# Side-chain changes in a minibinder against an HD domain-containing protein

The target is an HD domain-containing protein from Salipaludibacillus agaradhaerens.

Target sequence: MRVIELKGLILNAENWVKQLFGEDTSGHDFYHTDRVRKAARTIAEKEGADAELCELAALLHDAGDDKFHPSEEAGKQFVKRWLQKQEVTNETIEKLVDIIETVSFKGGNNRPPASLEARVVQDADRLDAIGAIGIARCFMFAGYKGEAMYHPELKPRDIITKEAYRQERSSAINHFYEKLLKLSELMTTETGKQMARERHQFLETFLHEFFAEWEGQR

Starting binder sequence: SREERWRRRARRLAKLYDLSPEQEKEMYDKFEEALEVLDDESLIKAFFAVLMNIVFGDDDFSIDDFR

Predicted complex (target, then binder):
């Protein structure tokens, strides 16, 4: 691995992703990507992973997401072609694409992460959905979708399919039970597990206070 | 507005990829068509497909493919 060349590539990737996504408020803005790469670097350093490779993969992880492309293959090729213009080795491109494929799509239905670096980036990405910022993102997304913050008569959904998930009404609070409170169990690195436990505890504290206020107890 | 946000993004990418005036016009024409008929989720997919076609020479497409 040529570590020196990766630092230049990280700067180029940062500029590219800023132009692709801008400062959109839909949850796939540059600042999400920037938080994920910072968390990935922190985890990588503590786990003994390749921190530059992790940071770079984290910067690129959403650029090929099938939300933005007509197919998974199209998204993969979009990222690969950008990397090919950066004069990096095919070996480095293959490593990056492998990490990105395992992290970014199919709702985690791909094969398990094969490398430590893929586990690091996956943990970093999942961490951004929980904790203080994850809570803020959850309510912003609910507002964007026209959903309530809380609806006591709606039960958390038992989500099996994308169609059921999209069709049924929900709330920001239900999303905690449907997804956010489950993410800490999915961490794959020891550092990721520790960070997730702390963020999970914050989710629980928030919910406790939220319901106390909802009932007028505080 | 929605249209202004998407047009700014298109202009940034035209400059980033150093598109010719002909390429830029083609990109904007396809993009304006997509804006008229697609919601934002489909529009983002069409936007990246347009970019792949214009910049990398991928196959052309119909806006209806993104509905």
């Amino acid at each position: 691995m040529r570590v020196i060349e990766l630092k230049g590539l990280i700067l180029n990737a940062e500029n590219w992703v800023k132009q692709l996504f801008g400062e959109d408020t839909s949850g796939h803005d540059f600042y999400h990507t920037d938080r994920v790469r910072k968390a990935a670097r922190t985890i990588a350093e503590k786990e003994g992973a390749d921190a530059e490779l992790c940071e770079l993969a984290a910067l690129l992880h959403d650029a090929g997401d099938d939300k933005f492309h007509p197919s998974e293959e199209a998204g993969k090729q979009f990222v690969k072609r950008w990397l090919q213009k950066q004069e990096v080795t095919n070996e480095t491109i293959e490593k990056l694409v492998d990490i990105i494929e395992t992290v970014s799509f199919k709702g985690g239905n791909n094969r398990p992460p094969a490398s430590l670096e893929a586990r690091v980036v996956q943990d970093a990405d999942r961490l951004d959905a929980i904790g203080a910022i994850g809570i803020a993102r959850c309510f912003m997304f609910a507002g964007y979708k026209g959903e309530a913050m809380y609806h006591p008569e709606l039960k958390p959904r038992d989500i099996i399919t994308k169609e059921a998930y999209r069709q049924e009404r929900s709330s920001a609070i239900n999303h905690f039970y449907e997804k956010l409170l489950k993410l800490s169990e999915l961490m794959t690195t020891e550092t990721g597990k520790q960070m997730a436990r702390e963020r999970h505890q914050f989710l629980e504290t928030f919910l406790h206070e939220f319901f106390a206020e909802w009932e007028g107890q505080r | 507005s929605r249209e202004e946000r998407w047009r700014r993004r298109a202009r940034r990418l035209a400059k980033l990829y150093d598109l010719s005036p002909e390429q830029e016009k083609e990109m904007y024409d396809k993009f304006e068509e997509a804006l008229e008929v697609l919601d934002d989720e489909s529009l983002i997919k069409a936007f990246f497909a347009v970019l792949m076609n214009i910049v990398f020479g991928d196959d052309d497409f119909s806006i209806d493919d993104f509905r």

All structures and binding effects here are computed estimates, and only experiments could confirm them.

## The binder's C-terminal loop and first helix

With tyrosine in place of the binder's Phe61, predicted affinity is higher. Neither ring holds a steady contact with the target from this loop position, so the added hydroxyl has no evident partner. Elsewhere, binder Tyr17 now packs against target Trp16, and binder Phe56 against target Phe78 and Trp82, which suggests an indirect benefit. This variant becomes the working design.

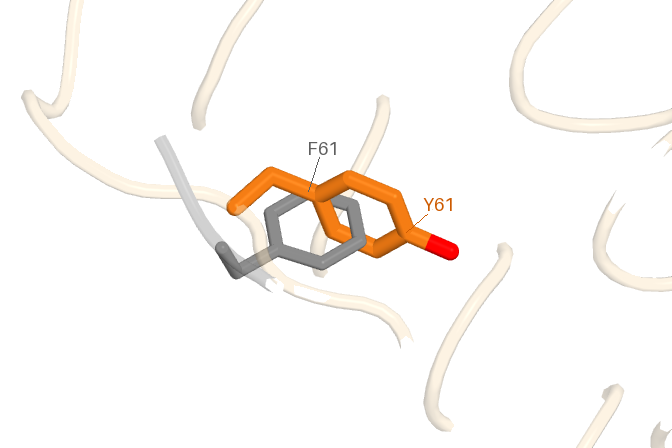
Tyrosine in place of Phe61, with the old binder overlaid on the new pose; close-ups show old side chains in gray, new ones in orange and target residues in blue, though none is near enough here. These views use one predicted model apiece and draw its polar contacts as dashes; the text follows the consensus of the predictions, so the two can differ.

Glutamine in place of Arg9, histidine in place of Arg12, leucine in place of Asp58 and isoleucine in place of Phe66 are together strongly disfavored by the calculation. No reliable complex emerges. In the working design, Arg9 grazes target Leu20, Phe21 and Asp24, and Arg12, also in helix 1, hydrogen-bonds to the backbone and side chain of target Gln19. In the loop, Asp58 forms a salt bridge with target Arg81 and Phe66 rests on target Pro70. Losing any of these could contribute.

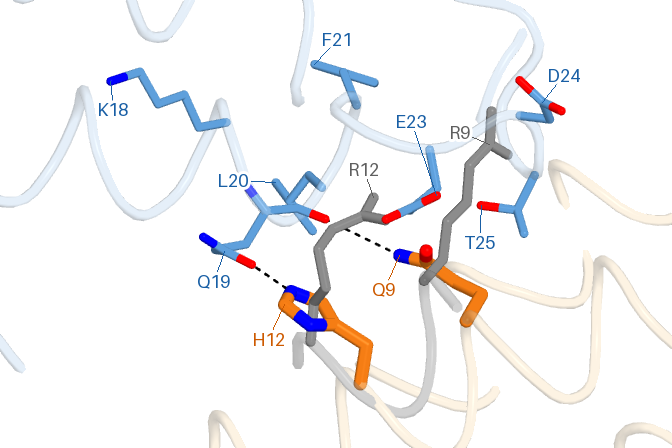
Glutamine in place of Arg9 and histidine in place of Arg12, near target Gln19, Leu20, Phe21 and Asp24.

Glutamate in place of Arg9, on its own, is predicted to diminish binding sharply, and the binder's placement becomes uncertain. Although the arginine touches the target only lightly, it lies beside target Asp24. Reversing its charge plausibly turns attraction into repulsion.

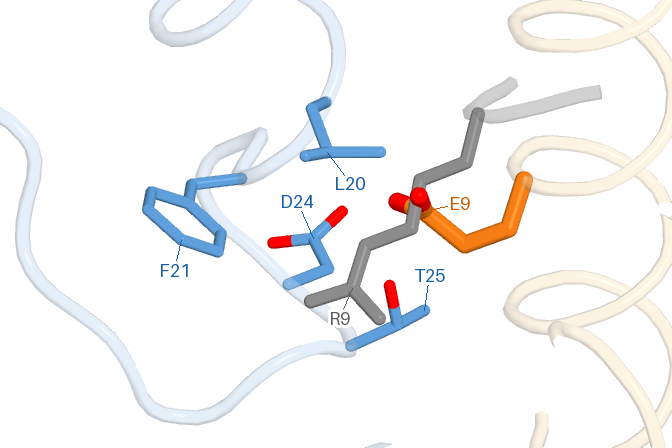
Glutamate in place of Arg9, near target Leu20, Phe21, Asp24 and Thr25.

## Helix 3 and the target surface around Phe68

Threonine in place of Lys45 comes out behind in the prediction. The long lysine side chain in helix 3 lies along target Lys67, Phe68 and His69, whereas threonine meets His69 and Pro70. Binder Arg12 also loses its hydrogen bond to the side chain of target Gln19. A short, branched residue probably covers this target loop less well, so lysine stays.

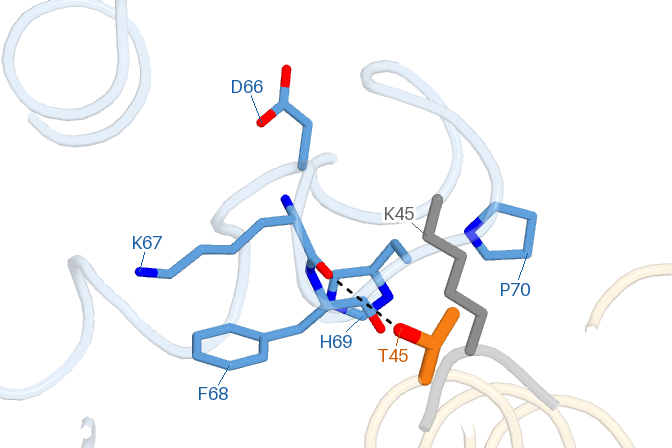
Threonine in place of Lys45, beside the target loop from Asp66 to Pro70.

Leucine in place of Val55 leaves predicted affinity about the same. Valine only brushes target Lys85, and leucine makes no lasting contact. Binder Ala49 gains packing on target Pro70, while helix 1 gives up some contacts with target Gln19 and Trp16. The position appears peripheral, and the working design keeps valine.

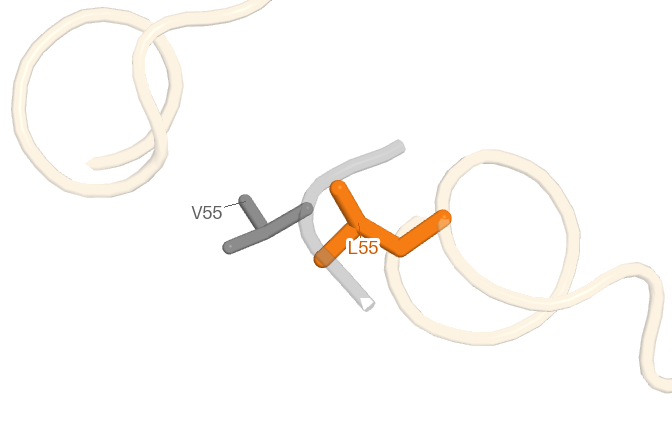
Leucine in place of Val55, with no target residue near enough to draw.

A variant with tyrosine in place of Arg12, isoleucine in place of Lys45, methionine in place of Phe48 and isoleucine in place of Phe66 falls far behind in the prediction. It has no dependable binding geometry. Phe48 had been seated among target Leu20, Phe68, His69 and Phe78, a largely hydrophobic patch that a flexible methionine may fill less well than a ring. The other changes disturb contacts with target Gln19 and the Lys67–Pro70 loop, so the cause cannot be singled out.

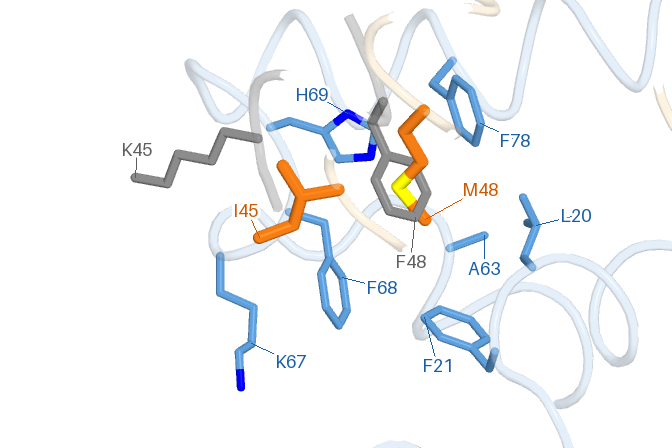
Methionine in place of Phe48 and isoleucine in place of Lys45, near target Leu20, Lys67, Phe68, His69 and Phe78.

Tyrosine in place of Arg9, phenylalanine in place of Leu13, leucine in place of Phe48 and tryptophan in place of Phe66 are expected to hurt binding severely. The model cannot settle on a pose. This set removes the positive charge near target Asp24 and the ring facing target Phe68 and Phe78. It also adds bulk where Leu13 meets target Gln19 and where Phe66 meets target Pro70. These effects cannot be separated.

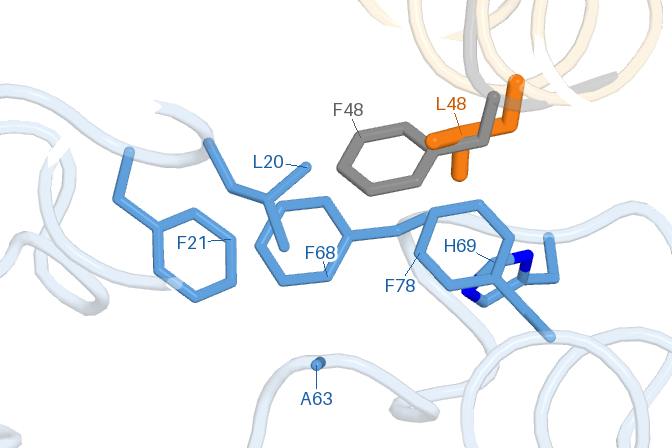
Leucine in place of Phe48, overlaid on the earlier pose, near target Leu20, Phe68, His69 and Phe78.

Tyrosine in place of Phe48 is predicted to boost binding. The ring still packs against target Phe68, His69 and Phe78, though no longer against Leu20, and no hydrogen bond appears for its hydroxyl. Binder Arg9 gains a hydrogen bond to the backbone of target Leu20, and Ala49 settles on target Pro70. Meanwhile, helix 1 loses some contacts with target Gln19 and Trp16. The advantage may come from a small reseating of the binder with its aromatic packing preserved. Tyr48 joins the working design.

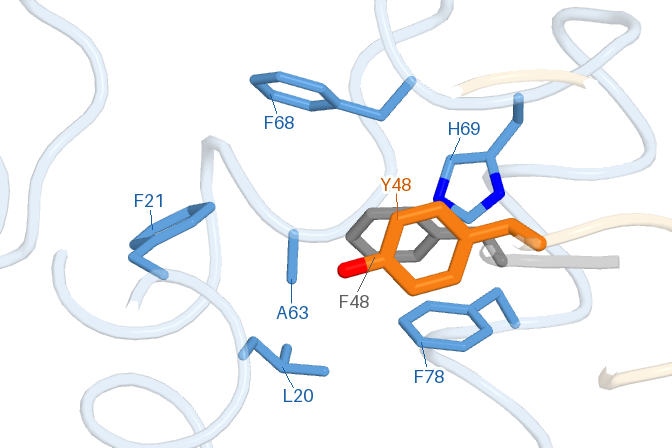
Tyrosine in place of Phe48, among target Leu20, Phe21, Phe68, His69 and Phe78.

## The binder's acidic loop and target Arg81

Asparagine in place of Asp59 is favored by the calculation and is carried forward. Neither residue contacts the target steadily, so the contacts do not explain the gain. Chemically, the change removes a negative charge from a run of aspartates while keeping nearly the same shape.

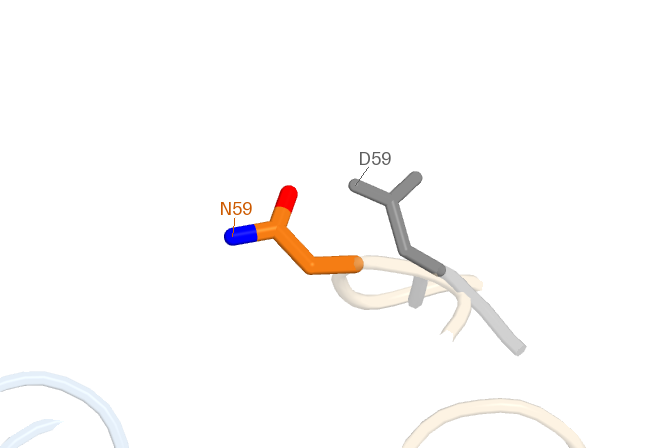
Asparagine in place of Asp59, with no target residue near enough to draw.

For glutamate in place of Asp58, predicted affinity is lower. Both acids form a salt bridge with target Arg81, and in the variant binder Met52 also packs on that arginine. No lost contact accounts for the result, although the longer, more flexible glutamate may be costlier to hold in position. Aspartate is retained.

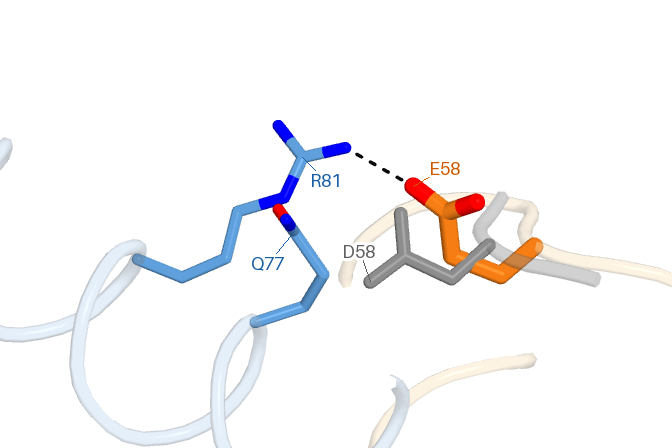
Glutamate in place of Asp58, near target Gln77 and Arg81.

## Helix 1 and the target loops at Asp24 and Phe68

Methionine in place of Tyr17 is strongly disfavored by the calculation, and no credible pose is found. The tyrosine only skims target Trp16 and Phe78, too little contact to explain so large an effect. Its ring may instead help support the binder's own structure in this sequence context.

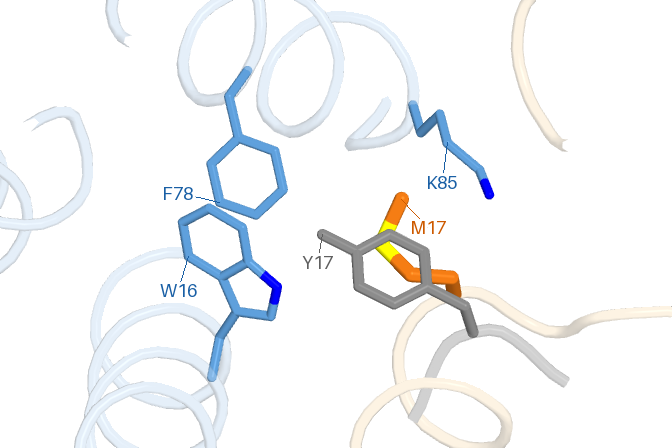
Methionine in place of Tyr17, near target Trp16, Phe78 and Lys85.

Lysine in place of Arg9, methionine in place of Arg12, valine in place of Leu16 and glutamine in place of Ile44 give a much lower predicted affinity. The binder shifts on the target. Both arginines had formed salt bridges with target Asp24, and Arg12 had hydrogen-bonded to the backbone of target Gln19. Lys9 now only grazes that region, while Met12 packs against target Trp16, Gln19 and Leu20 without polar bonds. Val16 loses leucine's close fit to target Trp16 and Gln19, though Gln44 keeps isoleucine's contact with target Phe68. Weaker anchoring of helix 1 is a plausible explanation.

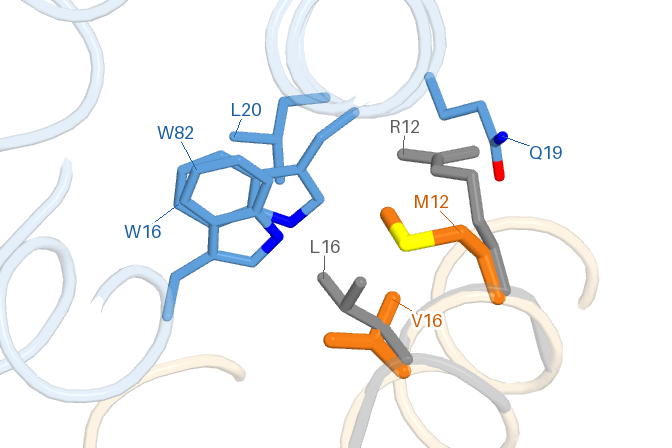
Methionine in place of Arg12 and valine in place of Leu16, with the old binder overlaid on the new pose, near target Trp16, Gln19, Leu20 and Trp82.

Combining lysine in place of Arg12, leucine in place of Lys45, histidine in place of Tyr61 and isoleucine in place of Phe66 is predicted to diminish binding greatly. The complex is left unresolved. Lysine keeps the charge of Arg12 but lacks the branched guanidinium group suited to engaging target Gln19 and Asp24 together. The other changes all face the target's Lys67–Pro70 loop, where Tyr61 by now packs on Pro70 alongside Phe66. Either region could be responsible.

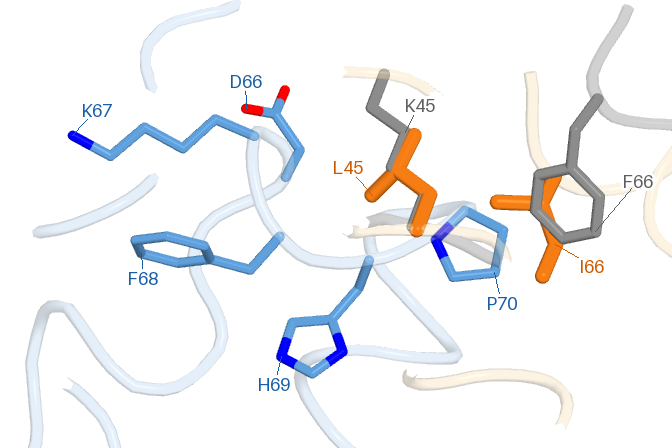
Leucine in place of Lys45 and isoleucine in place of Phe66, overlaid on the earlier pose, beside target Asp66 to Pro70.

Aspartate in place of Arg12 comes out far behind in the prediction. The backbone hydrogen bond to target Gln19, the packing on Gly22 and the salt bridge to Asp24 all disappear, leaving only a faint touch on Gln19. Binder Arg5 comes to rest against target Asp24 but evidently does not compensate. This isolated change suggests that the site prefers a long, positive hydrogen-bond donor to a short acid.

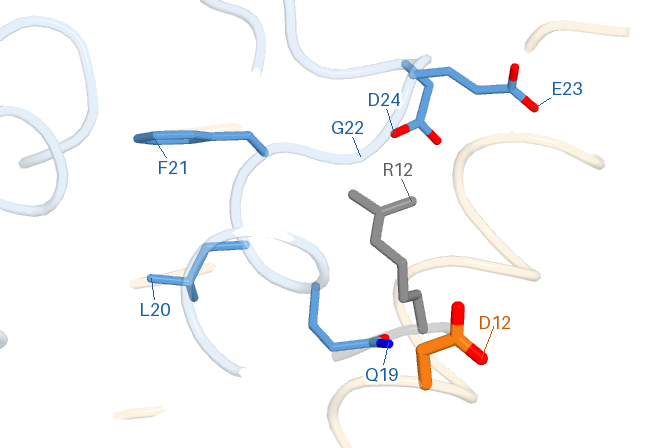
Aspartate in place of Arg12, beside target Gln19 to Asp24.

Valine in place of Lys45, leucine in place of Tyr48, tryptophan in place of Ala49 and phenylalanine in place of Met52 are expected to hurt binding substantially. No trustworthy pose results. The set shrinks side chains that cover target Phe68 and His69, while enlarging those facing target Pro70 and Phe78. Helix 3 stays hydrophobic but probably no longer matches the target's shape, though no individual change can be blamed.

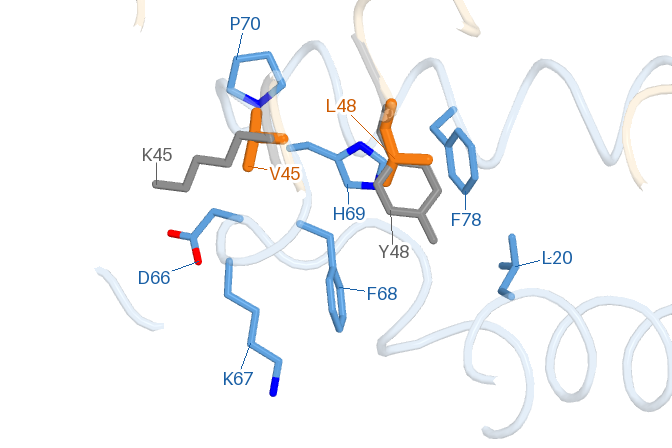
Leucine in place of Tyr48 and valine in place of Lys45, overlaid on the earlier pose, near target Lys67, Phe68, His69 and Phe78.

With isoleucine in place of Arg9, predicted affinity is far lower, and the binder lacks a well-defined position. Isoleucine cannot reproduce the salt bridge to target Asp24. Since a neutral residue is poorly tolerated here, as glutamate is, charge repulsion alone seems insufficient as an explanation. The arginine itself probably contributes through its reach and polar bonding.

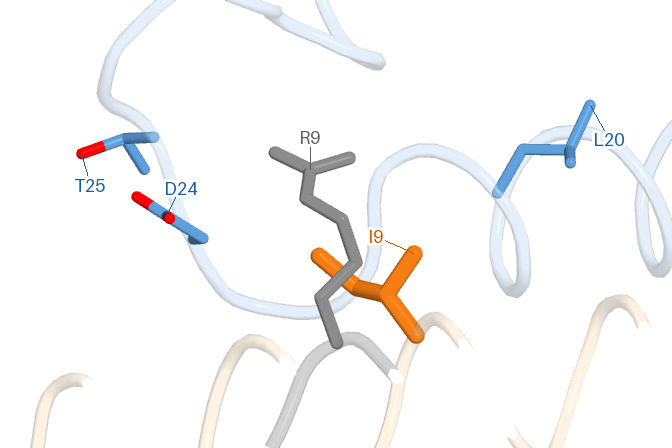
Isoleucine in place of Arg9, near target Leu20, Asp24 and Thr25.

## The hydrophobic faces of helices 1 and 3

Methionine in place of Tyr17, isoleucine in place of Phe47, phenylalanine in place of Val50 and tyrosine in place of Phe56 together come out ahead in the prediction. Met17 only brushes target Phe78, positions 47 and 50 have no steady target contact before or after, and Tyr56 packs on target Arg81 as phenylalanine did. Binder Met52 gains contacts with target Gln77 and Arg81, and Leu16 trades target Trp16 for Leu20. Because Met17 alone is strongly disfavored, its effect evidently depends on the accompanying changes, perhaps through repacking within the binder. The whole set enters the working design.

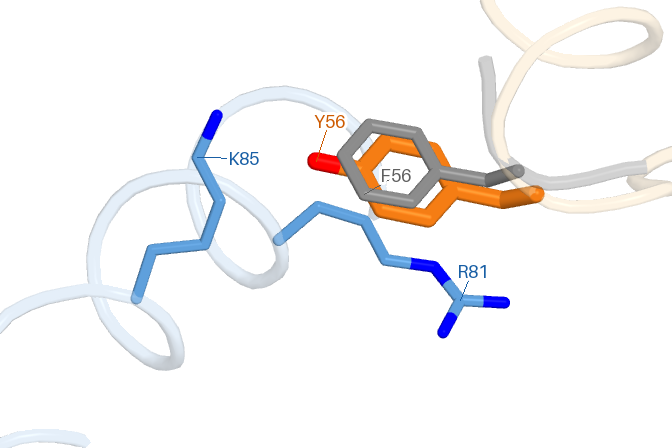
Tyrosine in place of Phe56, near target Arg81 and Lys85.

Histidine in place of Arg8, alanine in place of Leu16, valine in place of Ile44 and tryptophan in place of Tyr48 are heavily disfavored by the calculation. His8 loses a glancing contact with target Asp24, but Ala16 still meets target Gln19 and Leu20, and Val44 still meets target Phe68. Trp48 keeps tyrosine's partners and adds target Phe21, while binder Arg9 gains a salt bridge to target Asp24. The contacts therefore do not explain the loss. The smaller side chains may bury less surface, or tryptophan may crowd the patch.

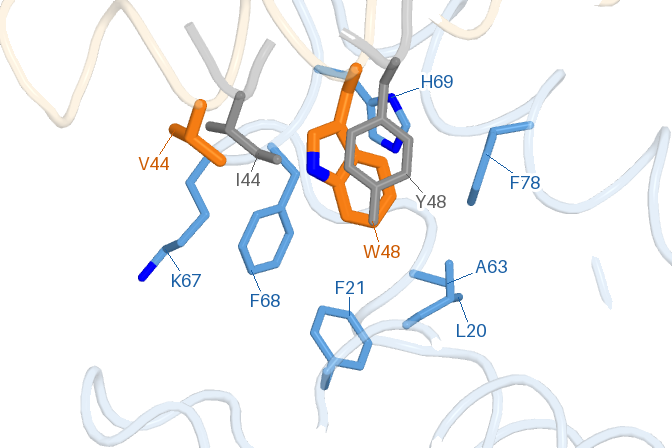
Tryptophan in place of Tyr48 and valine in place of Ile44, near target Leu20, Phe21, Phe68, His69 and Phe78.

## The interface as a whole

The best design overall carries Met17, Ile47, Tyr48, Phe50, Tyr56, Asn59 and Tyr61. Its predicted affinity is far higher than that of the starting binder, and its interface is modelled with confidence.

Final binder sequence: SREERWRRRARRLAKLMDLSPEQEKEMYDKFEEALEVLDDESLIKAIYAFLMNIVYGDNDYSIDDFR

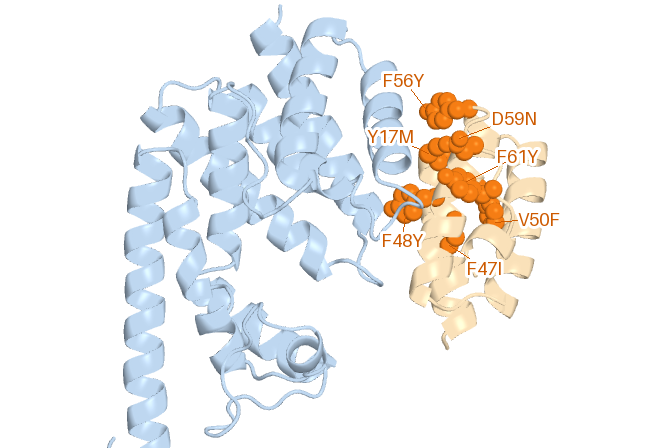
The final complex, with the target in pale blue, the binder in pale orange and side chains that differ from the start as orange spheres.

On helix 1, the predictions favor arginine at binder positions 9 and 12, facing the target loop around Asp24. In the final model, Arg12 bonds to target Asp24 and the Gln19 backbone, while Arg9 packs on target Thr25. Acids at either position, and isoleucine at 9, are strongly disfavored. Binder Leu13 and Leu16 add nonpolar packing on target Leu20.

On helix 3, the calculations prefer tyrosine to phenylalanine at position 48, against target Leu20, Phe68, His69 and Phe78, and lysine to threonine at 45, along target Lys67 to His69. Around these, binder Ile44 covers target Phe68, Met52 reaches target Gln77, Phe78 and Arg81, and Ala49, Tyr61 and Phe66 meet target Pro70. Target Arg81 takes packing from binder Tyr56 and a salt bridge from position 58, where aspartate is favored over glutamate.

The predictions argue against replacing several of these contact residues at once, since every such broad replacement is strongly disfavored. The predicted gains come instead from conservative aromatic changes and from positions with little direct target contact, where a residue's value, as with Met17, can depend on the rest of the binder.